# Mutations at the interface of a nanobody and a Rufibacter protein

The starting design was a 121-residue nanobody (VHH) set against a phage ABA sandwich domain-containing protein from Rufibacter, possibly a single domain of it. All structures were computed, and every statement about binding rests on a prediction for the interface, not on an experiment.

Target: MMAFEFFLGGYGRSNFWVRLQDGYLHCAEGMGPYVEQEKTVSITDRPVWQNLVVFLENCRWKKKYVEMICDGTQWELNWQTPQQKLKSYGSNHYPADFDQFLILLNACLLEAGFTINQ

Starting nanobody: QVQLVETGGGSVQAGDSLTLSCAASERISRFLNVGWYRQVPGKEREPVAALWIKTGVTNYADSVEGRFTISRDNAKNTMYLRMSSLKPEDTAVYYCAAFRISLSEGFVAYWGQGTQVTVSS

Modelled complex:
């Protein structure tokens, strides 16, 4: 069973949330406590999804990336397959390949017109 | 389903301290973040403080930084806002809020009913 969930957001900025359920990525965007936009996109037979899966299968992120200095971005990733469990989170600090992760994820969301901005 | 109950509001004088409490009906560790918002009549709710559960990172509005402290007590399922050096400008209804992201519910926010804080000169 494959599980994917990603959050990126923070104080005073847009929050983005994506989860995989039943062959679809469900994504939402909003400010503070409010969801302003929700979209759904299929991952079935999608090369862009396979590119992201390959990235995640080779991903070696640490559990925690925290810089305790200011406002900014909070993020959380949950990725789990029968062969792999990756749970990683951070505050204003990121793995070196975090931008590549976002590029690959945004490629999956493009069809819905949905883009996660750091 | 999740209930948040604020206590500790009241009337105080400028320079006083006051601690607000927010009891949750669910374990605080199940939330993405918890926070305090405030509202003056005729204005939108504004964020005051936030605590990100996994990282422990706190955020504060510029107008309260250095004076207010958000904290939690996991054993009591309670969040706090310790307010010191209160000013008349801090007069507002204060709301606690908790946010969760889950596979079954998506992105969900829960709010308390609010507690009045009044600071006189």
């Amino acid at each position: 069973m494959m599980a994917f969930e990603f959050f990126l957001g923070g104080y005073g900025r847009s929050n983005f949330w994506v989860r995989l359920q039943d062959g679809y990525l469900h994504c939402a965007e909003g400010m503070g406590p409010y969801v302003e936009q929700e979209k759904t996109v299929s991952i079935t037979d999608r090369p862009v999804w396979q590119n992201l899966v390959v990235f995640l299968e080779n991903c070696r992120w640490k559990k925690k990336y925290v810089e305790m200095i200011c406002d900014g971005t909070q993020w959380e990733l949950n990725w789990q397959t029968p062969q792999q469990k990756l749970k990683s989170y951070g505050s204003n600090h990121y793995p070196a390949d975090f931008d590549q992760f976002l590029i690959l994820l945004n490629a999956c969301l493009l069809e819905a017109g949905f883009t996660i901005n750091q | 389903q999740v209930q948040l109950v604020e206590t500790g509001g009241g009337s105080v004088q400028a320079g006083d301290s006051l601690t607000l409490s927010c009891a949750a009906s669910e374990r605080i560790s199940r939330f993405l973040n918890v926070g305090w918002y405030r509202q003056v009549p005729g204005k939108e709710r504004e964020p005051v403080a936030a605590l990100w559960i996994k990282t422990g990172v706190t955020n504060y509005a510029d107008s309260v930084e250095g004076r207010f402290t958000i904290s939690r007590d996991n054993a009591k399922n309670t969040m706090y806002l310790r307010m010191s050096s209160l000013k008349p400008e801090d007069t507002a209804v204060y709301y606690c809020a908790a946010f969760r992201i889950s596979l079954s519910e998506g992105f969900v926010a829960y709010w308390g009913q609010g507690t009045q804080v009044t600071v006189s000169s």

Numbering runs sequentially along each chain, with no antibody scheme. The nanobody's Leu32 in CDR1, together with Trp52, Lys54 and Thr55 in CDR2, lay across the target's strands around Phe7, Glu76 and Tyr89. CDR3 reached from the target's Trp17 and Arg19 to its Pro33 loop. The framework also took part, with Pro47 and Ala61 meeting the target's Tyr11 and Trp111 resting on its Pro33.

Each candidate was made from, and compared with, the best design so far, called the baseline. All mutations were in the nanobody.

## 1. Phenylalanine 99 to asparagine, alanine 109 to glutamine

Both original CDR3 residues packed on the target's Pro33. The double substitution reduced predicted affinity and was dropped. No reliable pose emerged. Changing both neighbours of the proline may have disturbed its nonpolar seat, although neither mutation could be blamed alone.

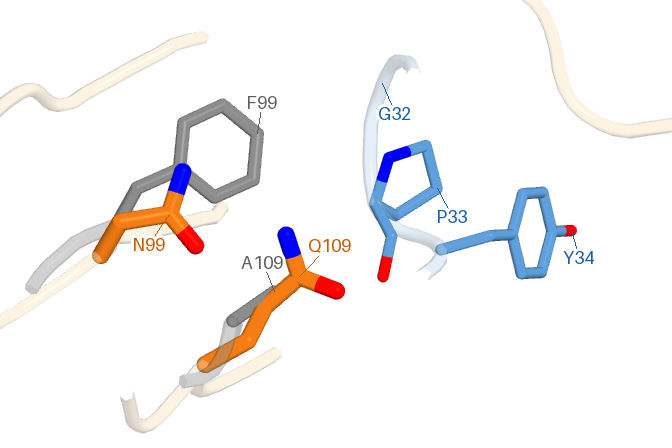
Asn99 and Gln109 near the target's Gly32, Pro33 and Tyr34, with old side chains gray, new ones orange and target residues blue. Each close-up shows one of several predicted models, with close polar atoms joined by dashes; a bond that most other predictions lack is treated as absent in the text.

## 2. Leucine 32 to tryptophan, lysine 54 to tryptophan

Leu32 lay against the target's Phe7 and Glu76, while Lys54 packed on its Tyr89 and formed a salt bridge with Glu76. The predicted effect on binding was a large reduction, and the baseline stood. The complex could not be modelled confidently. Tryptophan cannot replace lysine's charge, and two bulky rings probably crowded this patch.

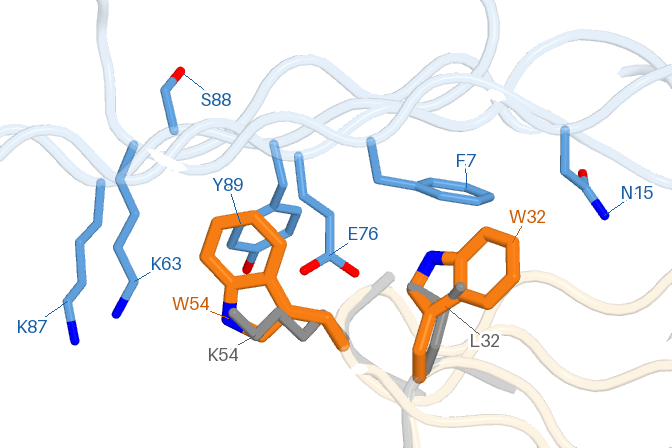
Trp32 and Trp54, laid onto the earlier pose, near the target's Phe7, Glu76 and Tyr89.

## 3. Leucine 32 to phenylalanine, leucine 103 to isoleucine

Leu32 contacted the target's Phe7 and Glu76, and the backbone of Leu103 hydrogen-bonded to its Arg19. So mutated, the nanobody was expected to bind far less strongly, and both changes were discarded. Its placement was uncertain. Both residues stayed hydrophobic, which suggested a problem of shape, either the rigid ring at 32 or the branching next to the backbone at 103.

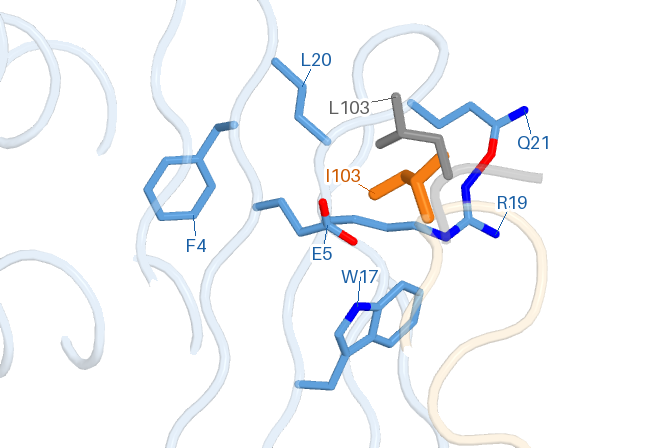
Ile103, laid onto the earlier pose, near the target's Trp17, Arg19 and Gln21.

## 4. Valine 57 to isoleucine, asparagine 59 to leucine

In CDR2, Val57 rested on the target's Met68, and Asn59 packed on its Tyr11 and hydrogen-bonded to Asp71. The pair amounted to a major downgrade in predicted binding and was rejected. No dependable pose was obtained. Leucine's side chain cannot hydrogen-bond and may have been a poor neighbour for the aspartate, though the larger residue at 57 could also have contributed.

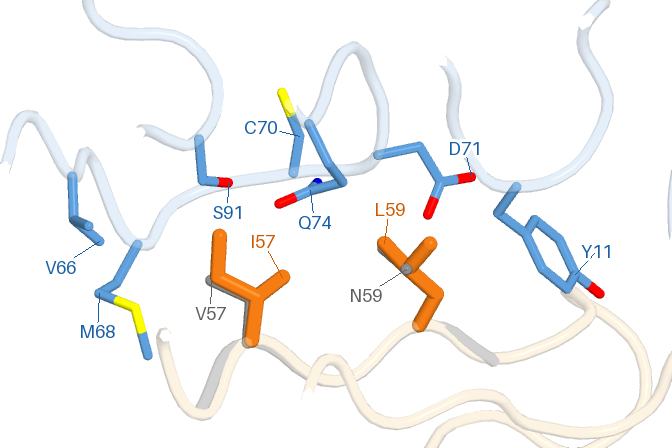
Ile57 and Leu59, laid onto the earlier pose, near the target's Tyr11, Met68 and Asp71.

## 5. Leucine 103 to lysine, alanine 109 to proline

Leu103 made its backbone hydrogen bond to the target's Arg19, and Ala109 sat on the target's Pro33. The variant roughly kept its predicted affinity and did not replace the baseline. Lys103 only grazed the target's Arg19 and Gln21, Pro109 retained the proline contact, and the nanobody's Phe107 left the target's Val35. The Arg19 bond appeared dispensable, and a compact nonpolar residue still seemed to suit position 109.

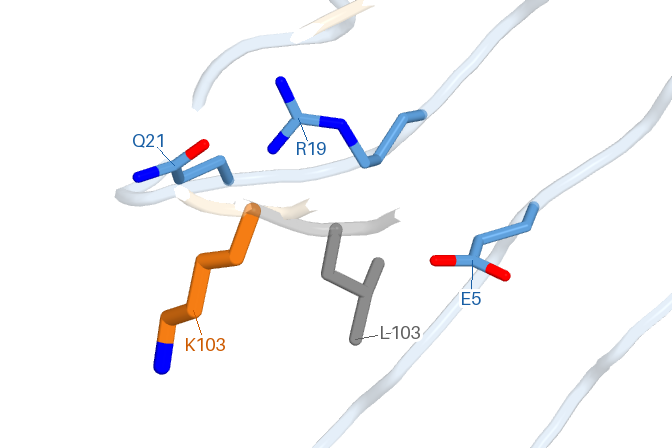
Lys103 near the target's Glu5, Arg19 and Gln21.

## 6. Leucine 32 to glutamate, glycine 106 to arginine

Leu32 packed on the target's Phe7 and Glu76, whereas Gly106 merely brushed its Trp17 and Arg19. These substitutions lowered predicted affinity and were set aside. The pose was unreliable. Each would have placed a charge near a like charge on the target, glutamate by Glu76 and arginine by Arg19, so repulsion was plausible at either site.

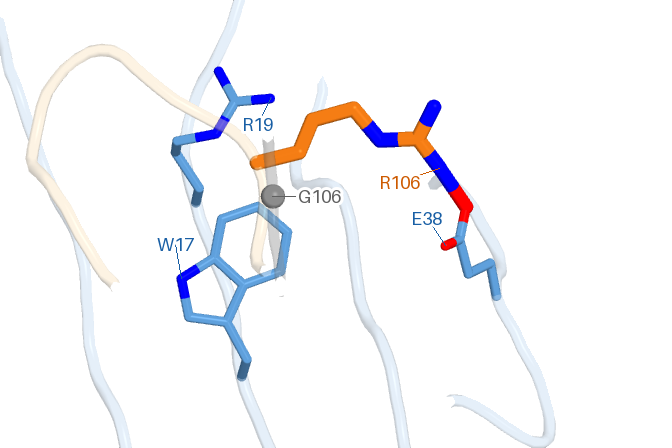
Arg106 near the target's Trp17, Arg19 and Glu38.

## 7. Threonine 55 to alanine, leucine 103 to glutamine

Thr55 packed on the target's Val66, Tyr89 and Ser91, and Leu103 bonded through its backbone to the target's Arg19. Judged against the baseline, the computed effect on binding was an improvement, and both mutations were carried forward. Ala55 made only light contact with the threonine's partners and the target's Met68 and Gln74, while Gln103 skimmed Arg19 and Gln21. These looser contacts did not explain the gain.

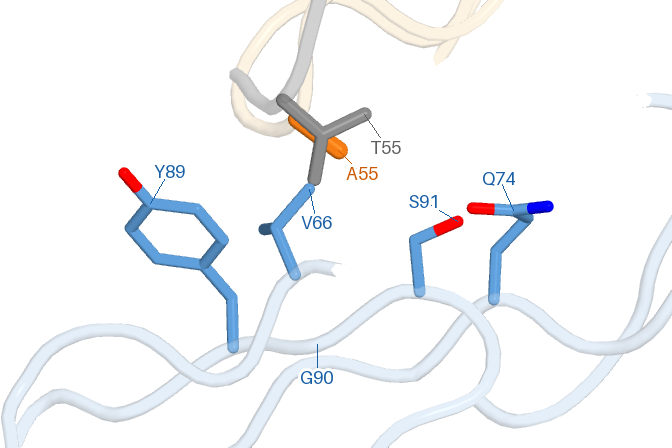
Ala55 near the target's Val66, Gln74, Tyr89 and Ser91.

## 8. Leucine 32 to glycine, phenylalanine 99 to histidine

Leu32 covered the target's Phe7 and Glu76, and Phe99 lay on its Pro33. With these mutations the nanobody was predicted to bind less strongly, so neither was kept. Gly32 had no persistent contact, and His99 only grazed the target's Phe7. Packing was lost at both sites, which probably accounted for the decline.

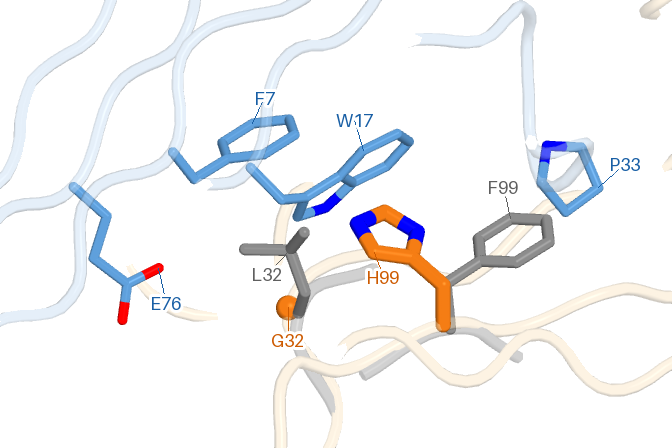
Gly32 and His99 near the target's Phe7, Trp17, Pro33 and Glu76.

## 9. Isoleucine 101 to tyrosine, glutamine 103 to alanine

Ile101 packed on the target's Trp17, and Gln103 lightly touched its Arg19 and Gln21. The pair proved about neutral for predicted binding, leaving the baseline unchanged. Tyr101 kept the Trp17 contact and reached the target's Glu5, and Ala103 regained the backbone bond to Arg19. Both positions seemed tolerant, although opposing effects could have cancelled.

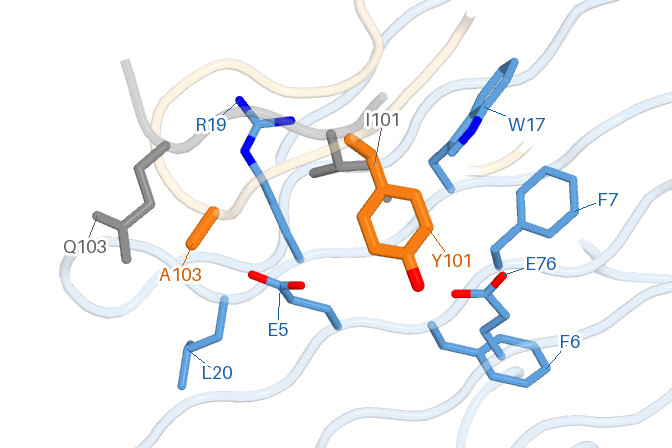
Tyr101 and Ala103 near the target's Glu5, Trp17 and Arg19.

## 10. Arginine 30 to glycine, phenylalanine 99 to asparagine

Arg30 in CDR1 had no lasting contact with the target, while Phe99 packed on the target's Pro33. The variant gained predicted affinity and became the baseline. Gly30 likewise stayed out of contact. Asn99 kept the packing and hydrogen-bonded to the backbone of Pro33, and the nanobody's Ile101 now met the target's Arg19.

The new bond may have helped, as might an indirect effect of glycine on CDR1. Asn99 had also appeared in candidate 1, so that loss probably involved Gln109 or the different background.

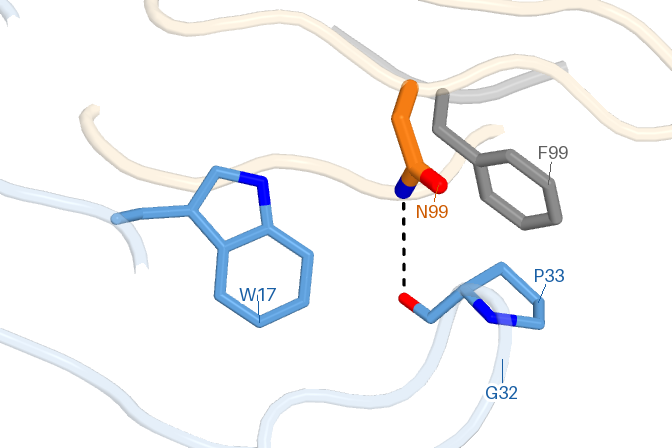
Asn99 near the target's Trp17, Gly32 and Pro33.

## 11. Glycine 106 to arginine, phenylalanine 107 to leucine

Gly106 was in marginal contact with the target's Arg19. In this baseline, Phe107 spread over the target's Trp17 to Arg19 and His26 to Ala28. The substitutions reduced predicted affinity and were not retained. Arg106 found no stable partner, Leu107 kept only Trp17 and Ala28, and the nanobody's Ile101 lost Arg19. Leucine probably covered this surface less well than the flat ring, though the arginine may have shared responsibility.

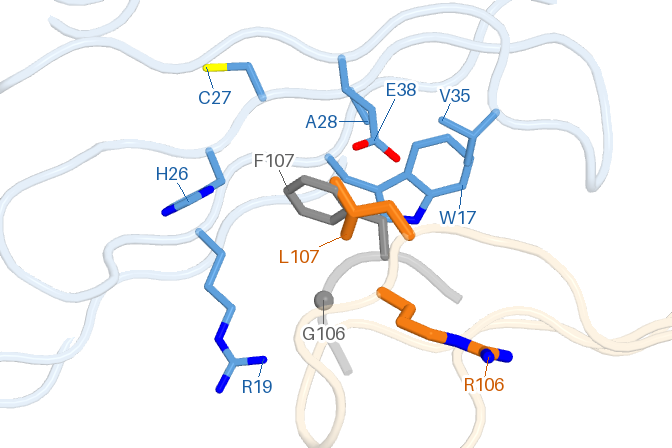
Arg106 and Leu107 near the target's Trp17, Arg19, His26 and Ala28.

## 12. Leucine 32 to tryptophan, lysine 54 to phenylalanine

Leu32 still packed on the target's Phe7 and Glu76, and Lys54 still lay on its Tyr89 and paired with Glu76. The predicted effect was a steep reduction in binding, and the baseline held. No trustworthy pose resulted. As in candidate 2, added bulk at 32 and loss of the salt bridge were both likely causes and could not be separated.

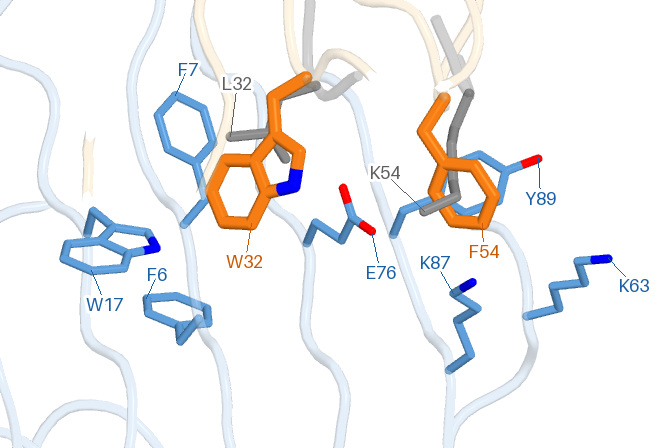
Trp32 and Phe54 near the target's Phe7, Glu76 and Tyr89.

## 13. Alanine 55 to leucine, glycine 106 to tryptophan

Ala55 rested on the target's Tyr89, and Gly106 just reached its Arg19. Carrying these mutations, the nanobody was expected to bind much less strongly, and they were abandoned. Its position on the target was poorly defined. Either site may have lacked room, and replacing glycine could also have restricted the CDR3 backbone.

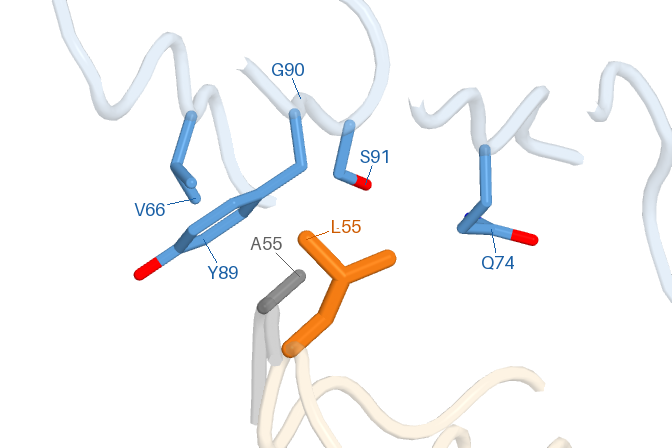
Leu55 near the target's Val66, Gln74, Tyr89 and Ser91.

## 14. Alanine 55 to lysine, glycine 56 to arginine

Ala55 packed on the target's Tyr89, and neighbouring Gly56 grazed its Met68. This pair represented a severe downgrade in predicted binding and was discarded. The model gave no convincing arrangement. Long, charged side chains probably fitted poorly where CDR2 approached the target closely, and the loop may have needed its glycine to turn.

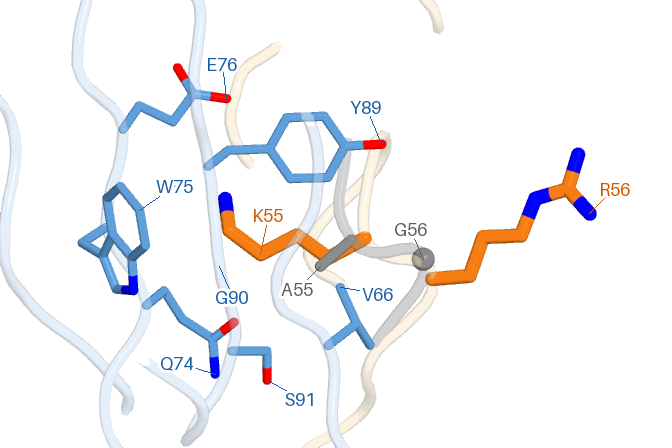
Lys55 and Arg56 near the target's Val66, Gln74, Glu76 and Tyr89.

## 15. Alanine 55 to threonine, asparagine 99 to tyrosine

Ala55 contacted the target's Tyr89, while Asn99 packed on its Pro33 and bonded to that residue's backbone. The variant gained predicted affinity and was adopted as the baseline. The restored Thr55 packed on the target's Val66, Tyr89 and Ser91 and hydrogen-bonded to Gln74. Tyr99 lay on the target's Gly32 and Pro33 and hydrogen-bonded to Asn15.

Each new residue combined packing with a polar bond, so either could have driven the gain. The result also hinted that Ala55 had not been the helpful mutation in candidate 7.

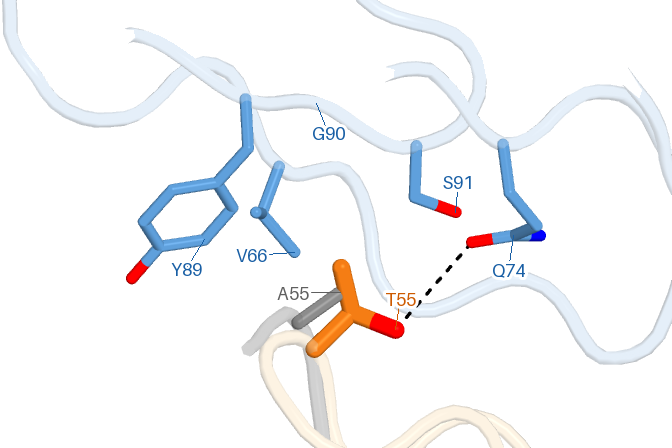
Thr55 near the target's Val66, Gln74, Tyr89 and Ser91.

## 16. Tyrosine 99 to valine, alanine 109 to lysine

Tyr99 engaged the target's Asn15, Gly32 and Pro33, and Ala109 also packed on Pro33. The substitutions sharply reduced predicted affinity and were rejected. Val99 lost steady contact, although Lys109 stayed on Pro33 and bonded to the backbone of the target's Gly32. Elsewhere, the nanobody's Tyr37, Ala50 and Trp111 came away from the target's Pro33, Tyr11 and Tyr34, respectively. Valine was probably too short, and the lysine may have displaced the target loop.

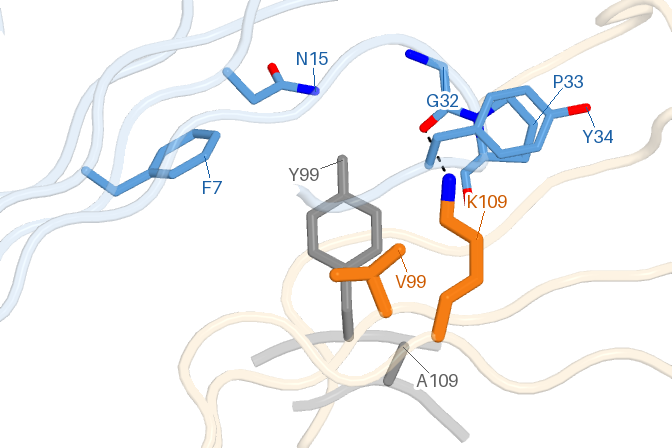
Val99 and Lys109 near the target's Asn15, Gly32, Pro33 and Tyr34.

## 17. Leucine 32 to asparagine, tyrosine 99 to aspartate

Leu32 packed on the target's Phe7 and Glu76, and Tyr99 spanned its Asn15, Gly32 and Pro33. The computed effect on binding was a large reduction, and the baseline remained. Asn32 kept only Phe7, while Asp99 made faint contact with the target's Trp17 and Pro33. Asparagine had been accommodated at 99, so aspartate's charge may have mattered, along with the lost ring and reduced packing at 32.

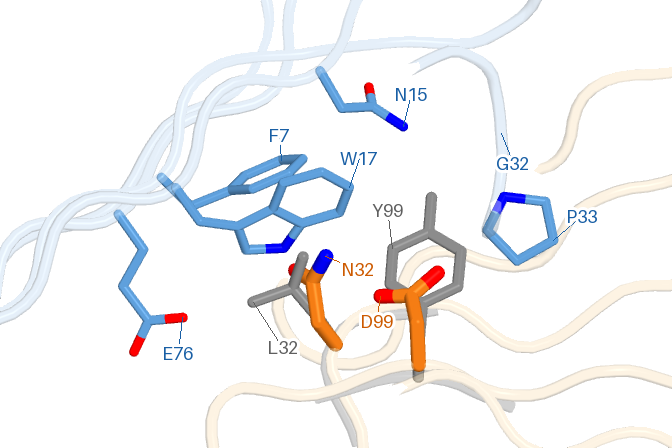
Asn32 and Asp99 near the target's Phe7, Asn15, Pro33 and Glu76.

## Final design and the target's preferences

Candidate 15 was the best design overall, with a confidently modelled interface and far better predicted binding than the start. Its net mutations were arginine 30 to glycine, phenylalanine 99 to tyrosine and leucine 103 to glutamine. Gln103 now hydrogen-bonded to the backbone of the target's Leu20.

Final nanobody: QVQLVETGGGSVQAGDSLTLSCAASERISGFLNVGWYRQVPGKEREPVAALWIKTGVTNYADSVEGRFTISRDNAKNTMYLRMSSLKPEDTAVYYCAAYRISQSEGFVAYWGQGTQVTVSS

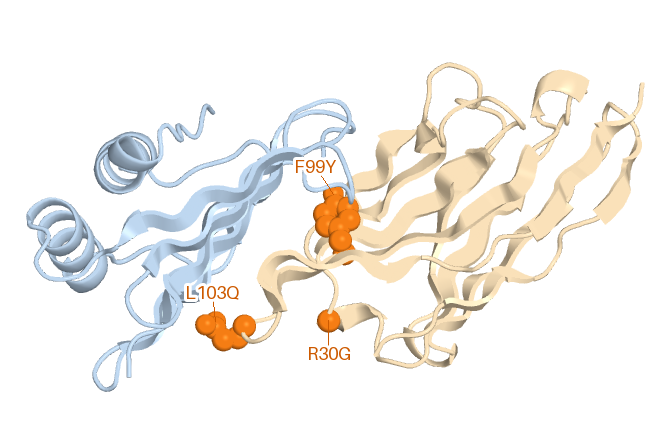
The final complex, with the target pale blue, the nanobody pale orange and side chains differing from the start as orange spheres.

Because mutations came in pairs, preferences at single positions remained inferences. On the target's strands, the predictions favored a medium aliphatic residue, Leu32, against Phe7 and Glu76, a positive Lys54 paired with Glu76, and a small hydroxyl-bearing Thr55 by Tyr89 and Gln74. At the target's Pro33 loop, they favored a residue at 99 that both packed and hydrogen-bonded, with tyrosine in the best design, and a compact nonpolar one at 109. Around the target's Trp17, they favored aromatic Phe107 and accepted isoleucine or tyrosine at 101, while 103 tolerated varied side chains. The nanobody's Trp52, Trp111, Pro47 and Ala61 held their contacts in the final design but were never varied.

The predictions disfavored every pair that replaced Leu32 or Lys54, put a side chain on Gly56 or Gly106, or placed a long residue at 55 or 109. Pairs with leucine in place of Asn59 or Phe107, or with histidine, valine or aspartate at 99, also fared worse. Overall, they favored close-fitting side chains with well-placed hydrogen bonds over added bulk or charge.